# Shaping a minibinder to an aldehyde-activating protein

The binder covers a mixed surface on an aldehyde-activating protein from Sphingomonadaceae, where nonpolar side chains on the target's strands lie among exposed loops and charged residues. All structures and binding outcomes described here are computed, and none has been measured.

Target sequence: MDTFEARCPCGSVTLQLEGEPLGQVFCHCDDCQNAHGAAYVPRAIYPVGSVTVAAGATSSWVNRVRTMIICSACGSHLYGEIDGTPFRGVNAGLFPPGKFKPRAHIHTRYAVAPVVDDLPHYRDIPSEHGGTGELIGW

Starting binder, 64 residues: QKYTKEELRKRMKKELKKKLKELPKNYSKPVKALVKAVLEDDDEAFDELLKDEEVLLFIFFYLQ

In silico complex, binder last:
Amino acid sequence: MDTFEARCPCGSVTLQLEGEPLGQVFCHCDDCQNAHGAAYVPRAIYPVGSVTVAAGATSSWVNRVRTMIICSACGSHLYGEIDGTPFRGVNAGLFPPGKFKPRAHIHTRYAVAPVVDDLPHYRDIPSEHGGTGELIGW
Amino acid sequence: QKYTKEELRKRMKKELKKKLKELPKNYSKPVKALVKAVLEDDDEAFDELLKDEEVLLFIFFYLQ
Repeated sequence: MDTFEARCPCGSVTLQLEGEPLGQVFCHCDDCQNAHGAAYVPRAIYPVGSVTVAAGATSSWVNRVRTMIICSACGSHLYGEIDGTPFRGVNAGLFPPGKFKPRAHIHTRYAVAPVVDDLPHYRDIPSEHGGTGELIGW
Repeated sequence: QKYTKEELRKRMKKELKKKLKELPKNYSKPVKALVKAVLEDDDEAFDELLKDEEVLLFIFFYLQ
């Protein structure tokens, strides 16, 4: 079982991540863009039980249907939850080098600018996560 | 905890109905069943589908 830690920038919060993520993506949805102030965000999706706040205080706020969990001291985004689902979407920007292995760009219909790389760019959601699998050409 | 299963169902129906014209035919079998349950307002089928982790993961990706 693979286990590693991720820390917020100020060092107050430590997350422990356990096992393989269910999905690793760059998300371009407008909620992610607005909430993070970024063109797209790295997300690693885990079962709830695989993500532990091992140290530090967190706060939360609700962005539409998603509860955003942040560090109380520095405000760094840690993970998001959607009530009724057993998953946490972790901010993989906090991961040590080499731990985040993105598989795709998703929700690229909302992309603020084209991205050129070797990953598939899905208009919405890949087939492997139940989506259409439609790719976008910039 | 801001949403129950009932609220999740309500939100998912709202989003799917907004995108009806853009719903392609190539979803996975469990997701197709979910879409059908929502479009037909079949709450019993919808609630049964929420027991399926693949369905829940799709919802998690979809509502982001």

Each round makes several substitutions in the baseline, the best design so far, and is compared with it. Substituted residues always belong to the binder, and the partners they touch belong to the target.

## Helix 4 and the nonpolar patch

Round 1 introduces Thr4Asn/Ile59Arg/Phe61Gln. Thr4 has no lasting partner and Ile59 grazes Thr85, whereas Phe61 rests against Val25, Ile45, Ile106, Ile125 and His129. The result is a large predicted loss, and the binder cannot be placed reliably. Removing a ring from nonpolar surroundings is a plausible cause, though the new charge at position 59 may also matter.

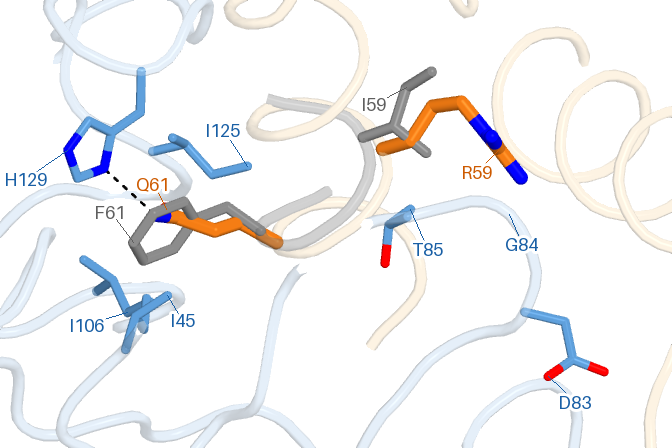
Phe61Gln and Ile59Arg near the target's Ile45, Thr85, Ile106 and Ile125, with old side chains gray, new ones orange and target residues blue. Throughout, dashed lines are the polar contacts of just the one model drawn; the text goes by what most predictions agree on, which may be fewer bonds.

Round 2 revisits that ring with Lys2Glu/Asn26Val/Phe61Tyr. Lys2 makes a backbone hydrogen bond to Asp83, and Asn26 skims Gly131 and Thr132. Predicted binding is unchanged, so the baseline stays. Glu2 loses its contact, but Tyr61 keeps most of the phenylalanine's neighbors and hydrogen-bonds to His129, suggesting room for a hydroxyl.

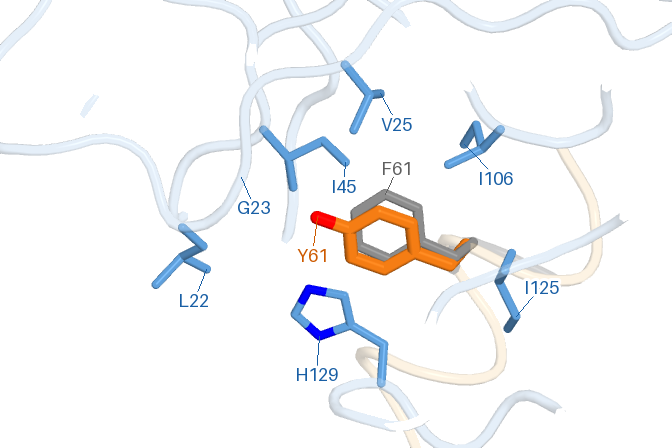
Phe61Tyr among the target's Val25, Ile45, Ile106, Ile125 and His129.

In round 3, Lys18Arg/Lys21Pro/Leu57Gln replaces two lysines without steady partners and a leucine lying against Leu22 and Phe87. This design is more likely to bind, by the model, and becomes the baseline. Arg18 forms a salt bridge with Asp30, while Gln57 stays beside Phe87 and hydrogen-bonds to His129. The backbone of the binder's Phe58 also bonds to that of His129. Pro21 makes no steady contact, so the new polar links are the likelier explanation.

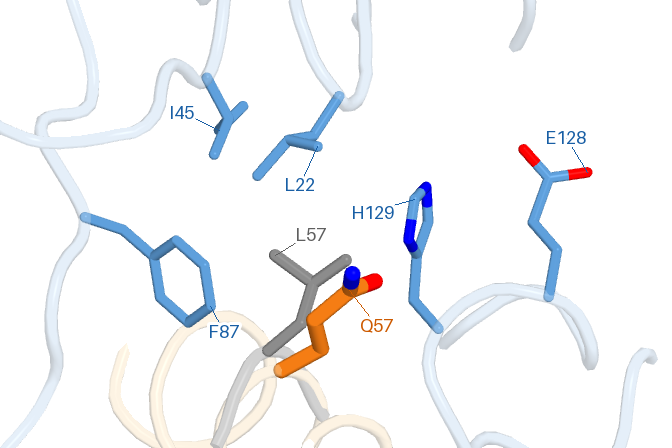
Leu57Gln beside the target's Leu22, Phe87 and His129.

Round 4 applies Leu56Ile/Phe58Leu. Leu56 covers Thr85, Pro86 and Phe87, and Phe58 lies against Ile125 and Gly130. The pair is computed to be strongly unfavorable and is dropped. Ile56 retains only Thr85 and Leu58 only Gly130, with the backbone bond to His129 gone. Both replacements are nonpolar, so shape and reach probably matter here.

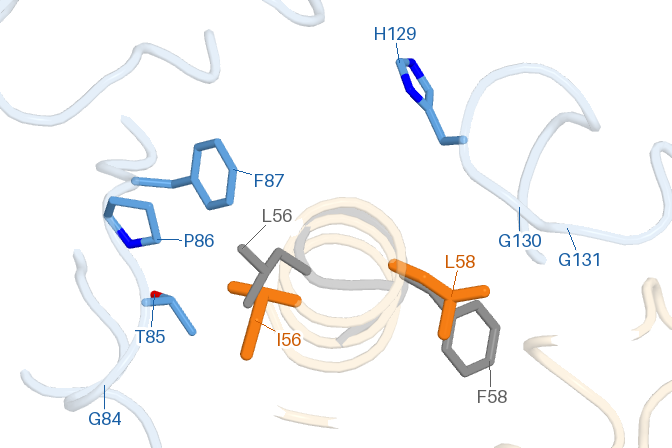
Leu56Ile and Phe58Leu near the target's Thr85, Pro86, Phe87, His129 and Gly130.

## The binder's C-terminus and the surrounding contacts

Round 5 tests Phe60Leu/Gln64Tyr. Phe60 occupies a pocket formed by Ile45, Glu81, Ile82 and Phe87 through Gly89, and Gln64 hydrogen-bonds to Arg43. By the model, the variant is much less likely to bind, and the baseline holds. Leu60 touches Leu22, Ile45 and Phe87, leaving Glu81 and Ile82 to Tyr64. The tyrosine apparently cannot substitute for a ring at position 60.

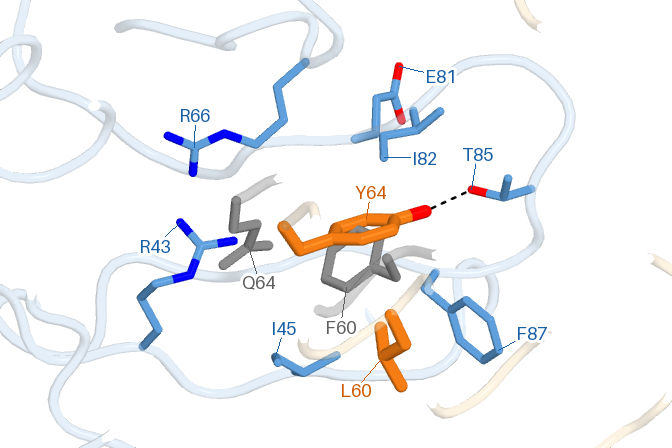
Phe60Leu and Gln64Tyr with the target's Arg43, Ile45, Glu81, Ile82 and Phe87.

Gln57Arg/Phe61Leu/Leu63Met follows in round 6. Gln57 contacts Phe87 and His129, Phe61 contacts Ile45, Ile125 and His129, and Leu63 touches Val65. The combination is computed to be neutral and is not adopted. Arg57 preserves the His129 bond and adds one to the Glu128 backbone, while Met63 keeps Val65. Leu61 gives up Ile45 but holds its other partners, so a ring seems dispensable there, unless the arginine masks a cost.

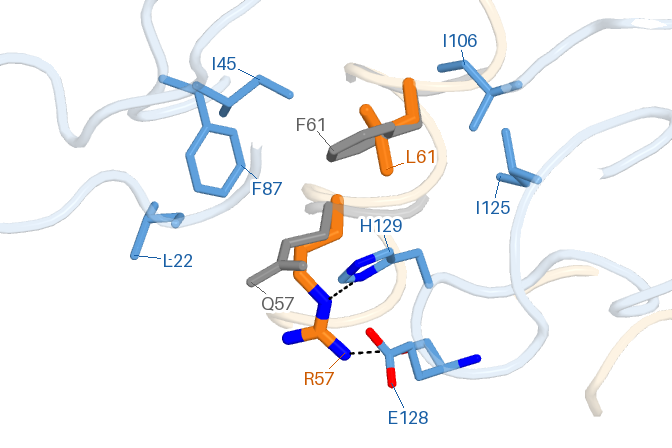
Phe61Leu and Gln57Arg near the target's Ile45, Ile125, Glu128 and His129.

Round 7 makes Arg18Lys/Val31Ile/Gln57Asn, altering the partners of Asp30, Gly130 and His129, respectively. A predicted loss leaves the baseline in place. Lys18 has no stable contact, Ile31 only brushes Gly130, and Asn57 keeps Phe87 without bonding to His129. The shorter side chains at 18 and 57 may simply fall short of their polar partners.

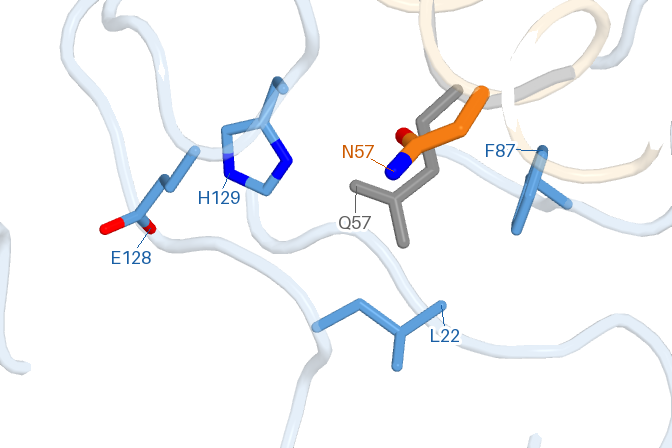
Gln57Asn beside the target's Phe87 and His129.

Round 8 returns to the pocket residue and the Arg43 partner with Phe60Leu/Gln64Thr. The change is computed to be unfavorable and is discarded. Thr64 maintains a hydrogen bond to Arg43 and gains Arg66, but Leu60 reaches only Ile45 and Phe87, which points to an underfilled pocket.

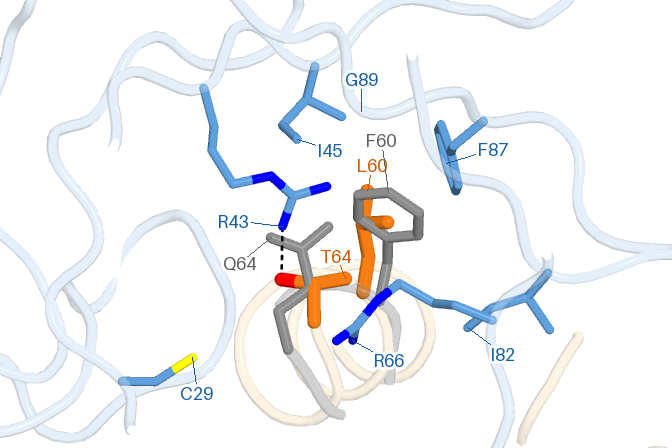
Phe60Leu and Gln64Thr with the target's Arg43, Ile45, Arg66 and Phe87.

In round 9, Gln1Met/Arg18Thr/Leu56Ile changes a terminus that grazes Ser60 and Thr67, the arginine paired with Asp30, and the leucine over Thr85 to Phe87. The model rates this design less likely to bind, and it is set aside. Met1 remains peripheral and Ile56 keeps the leucine's contacts this time. Thr18 has no steady partner, making the missing salt bridge the leading suspect.

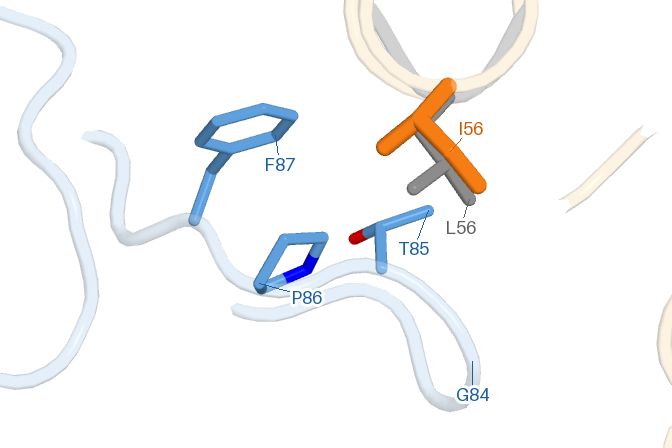
Leu56Ile against the target's Thr85, Pro86 and Phe87.

Round 10 combines Arg11Gln/Glu22Gly/Phe60Pro. Arg11 hydrogen-bonds to the Arg64 backbone, Glu22 has no regular partner, and Phe60 fills its pocket. The predicted loss is large, no dependable binding geometry emerges, and the baseline stands. Proline removes the aromatic ring and lacks the amide hydrogen that a helix normally uses, so it may disturb both pocket and fold.

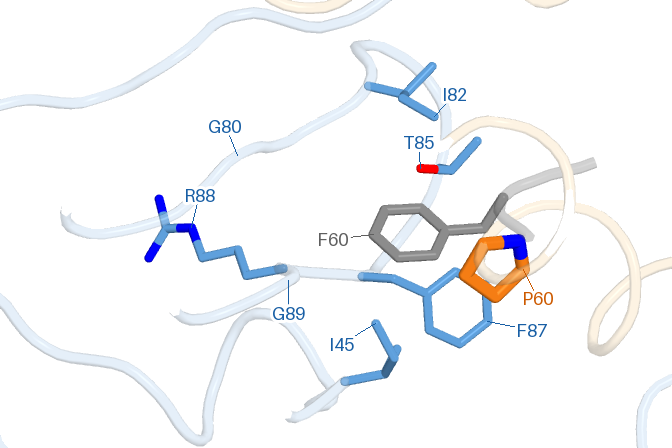
Phe60Pro by the target's Ile45, Ile82, Phe87 and Gly89.

Round 11 brings Tyr27His/Leu63Val/Gln64Glu. Tyr27 rests on Gly131 and Thr132, Leu63 on Val65, and Gln64 bonds to Arg43. The set is computed to be unfavorable and is not kept. Yet His27 and Val63 retain their partners and add hydrogen bonds, and Glu64 forms salt bridges with Arg43 and Arg66. These contacts do not explain the result.

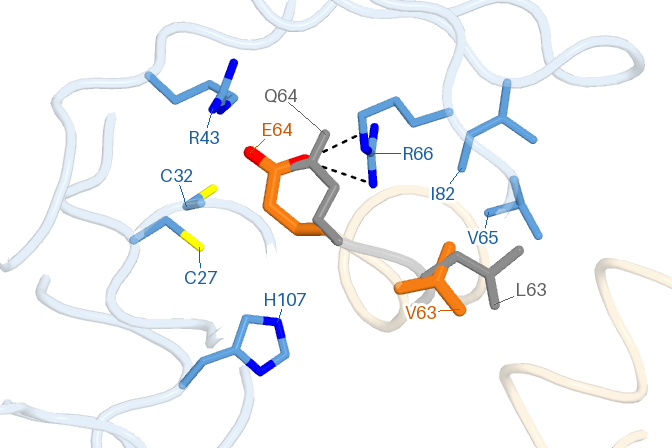
Gln64Glu and Leu63Val near the target's Cys27, Arg43, Val65 and Arg66.

## The N-terminal segment, helix 1 and the pocket

Round 12 introduces Tyr3Phe/Tyr62Ser. Tyr3 only skims Val62, Arg64 and Asp83, while Tyr62 leans on Ile125. There is a predicted gain, and both substitutions enter the baseline. Phe3 settles against Val62 and Asp83, with a backbone bond to the latter, and the binder's Gln1 and Lys2 pick up contacts. Ser62 hardly reaches the target, so a better seated N-terminus may be responsible, although neither substitution is tested alone.

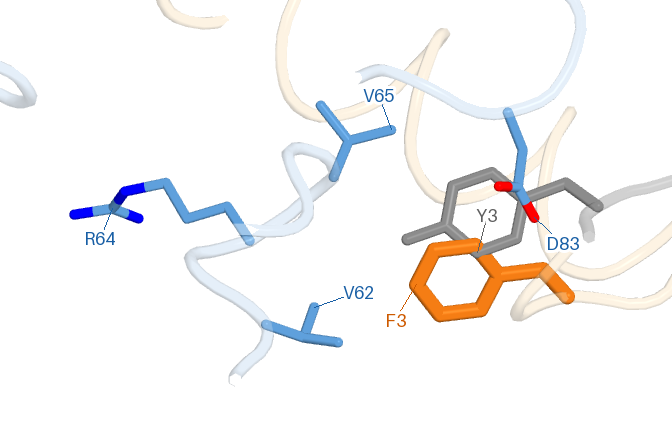
Tyr3Phe beside the target's Val62, Arg64 and Asp83.

Round 13 applies Glu15Asn/Lys19Phe/Gln57Trp. In this baseline, Glu15 forms a salt bridge with Arg64, Lys19 does so with Asp30 and Asp31, and Gln57 bonds to His129. The variant is less likely to bind, by the model, and goes no further. Those links all disappear, although Trp57 spreads over Leu22, Ile45, Phe87 and His129. Added nonpolar contact seems insufficient to repay the lost polar pairing.

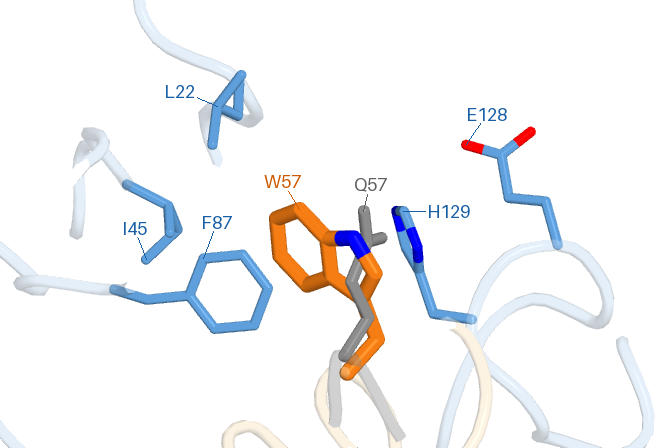
Gln57Trp among the target's Leu22, Ile45, Phe87 and His129.

With Glu15Asp/Phe60Arg, round 14 changes the Arg64 partner and the pocket ring, which now also touches Arg66. The outcome is a large predicted loss, and the baseline is retained. Asp15 makes no salt bridge here, while Arg60 contacts only Ile45 and Phe87 and lies near Arg43. A positive charge in a largely nonpolar pocket, close to another positive charge, is probably costly.

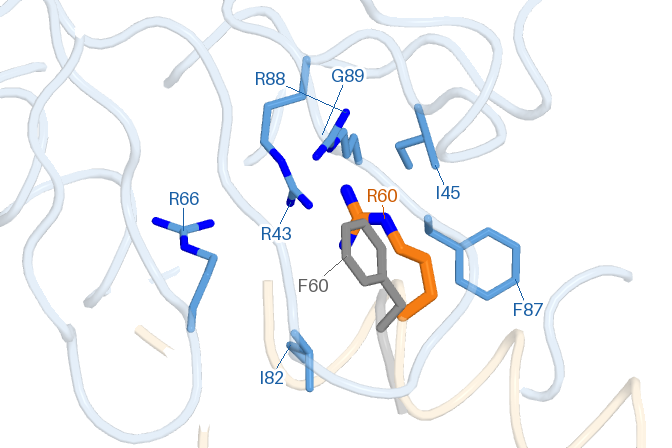
Phe60Arg near the target's Arg43, Ile45 and Phe87.

Round 15 tests Pro21Glu/Glu54Arg/Phe60Leu. Pro21 has no steady partner, Glu54 touches Gly130, and Phe60 sits in the pocket. The model predicts a loss, so none is carried forward. Glu21 gains salt bridges with Arg109 and Arg123, but Arg54 loses contact and Leu60 again reaches only Ile45 and Phe87. Leucine has now accompanied predicted losses with different companions, strengthening the case that it is too small.

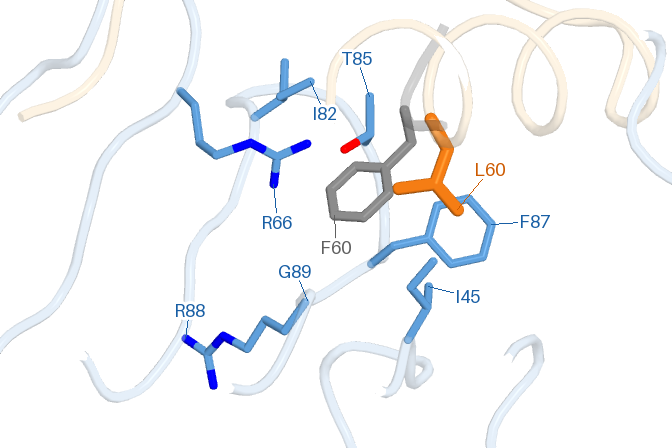
Phe60Leu with the target's Ile45, Ile82, Phe87 and Gly89.

## The pocket rim and the flanking charges

In round 16, Val31Ile/Leu56Gln alters the residues over Gly130 and over Thr85 to Phe87. Binding is predicted to be about the same, and the baseline remains. Ile31 keeps Gly130, and Gln56 keeps Thr85 and Pro86 while releasing Phe87. This rim position therefore appears to tolerate a polar side chain.

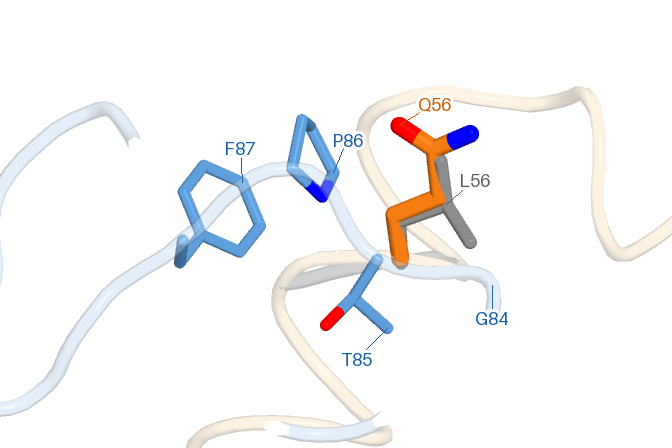
Leu56Gln beside the target's Thr85, Pro86 and Phe87.

Round 17 makes Phe3Val/Phe60Tyr, replacing the ring against Val62 and Asp83 and the ring in the pocket. It is computed to be unfavorable and is not retained. Val3 shifts to Val65, and the binder's Lys2 loses Ser60 and Thr67. Tyr60 preserves most pocket contacts and hydrogen-bonds to Arg66 and the Gly80 and Gly89 backbones. A loosened N-terminus or the cost of burying a hydroxyl could each be responsible.

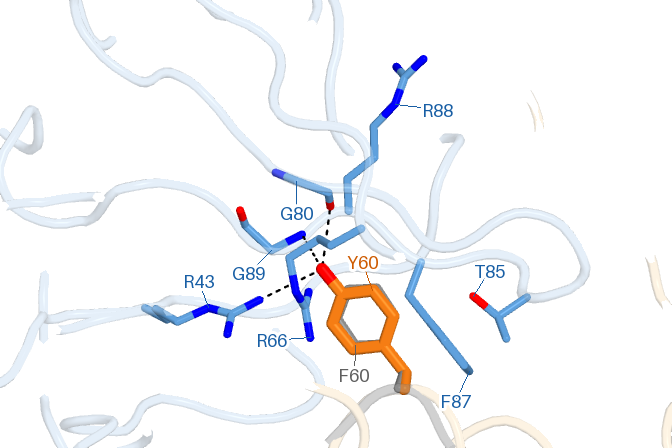
Phe60Tyr among the target's Arg66, Gly80, Phe87 and Gly89.

Round 18 changes helix 1 through Leu8Arg/Glu15Asp/Lys19Arg. Leu8 touches Asp83, Glu15 pairs with Arg64, and Lys19 pairs with Asp30 and Asp31. The design is more likely to bind, by the model, and becomes the baseline. Arg8 forms a salt bridge with Asp83, and Asp15 holds Arg64 this time. Arg19 keeps both aspartates while adding contacts with Cys29 and Tyr110. The arginines plausibly help by combining charge pairing with broad surface contact.

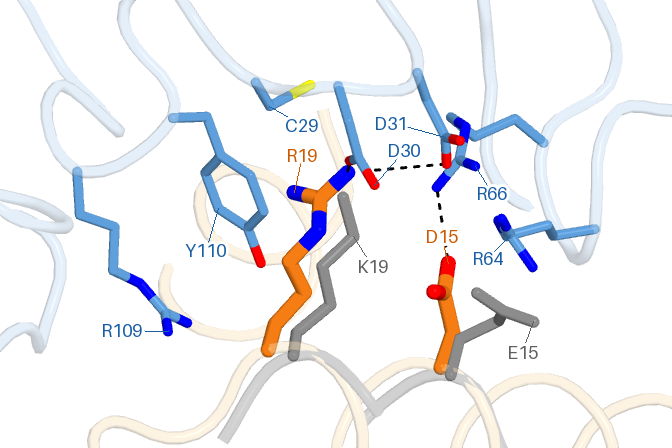
Lys19Arg and Glu15Asp with the target's Cys29, Asp30, Asp31, Arg64 and Tyr110.

## What the target asks of a binder

The best design comes from round 18 and carries Tyr3Phe/Leu8Arg/Glu15Asp/Lys18Arg/Lys19Arg/Lys21Pro/Leu57Gln/Tyr62Ser. It has a confidently modelled interface and is predicted to be much more likely to bind than the starting design.

Final sequence: QKFTKEERRKRMKKDLKRRLPELPKNYSKPVKALVKAVLEDDDEAFDELLKDEEVLQFIFFSLQ

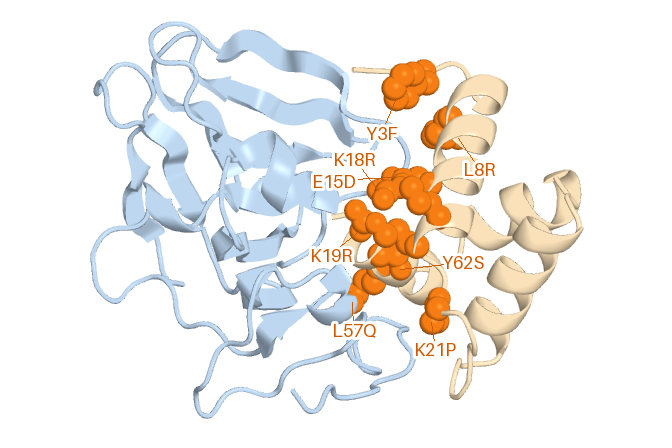
The final complex, with the target pale blue, the binder pale orange and side chains that differ from the start as orange spheres.

Because substitutions came in groups, preferences at single positions remain inferences. The predictions favor a nonpolar center on the binder's helix 4, above all Phe60 in the pocket bounded by the target's Ile45, Ile82 and Phe87. Phe58 and a sizeable nonpolar or aromatic residue at 61 cover the target's Ile125 and His129 region. Position 57 suits a long hydrogen-bonding side chain, such as glutamine, that reaches His129. Position 56 accepts leucine or glutamine, and position 62 needs no ring.

Around this center, the predictions favor matched charges on helix 1: Arg18 and Arg19 facing the target's Asp30 and Asp31, Arg8 facing Asp83, and an acidic residue at 15 facing Arg64. At the binder's ends, they favor Phe3 against the target's Val62 and Gln64 beside its Arg43.

The changes to avoid, by the model, are shrinking or charging position 60, placing proline there, and shortening 18 or 57. Replacing Phe58 with leucine, or Phe61 with glutamine, also accompanies large predicted losses, and extra polar contacts elsewhere do not rescue an underfilled pocket in these designs.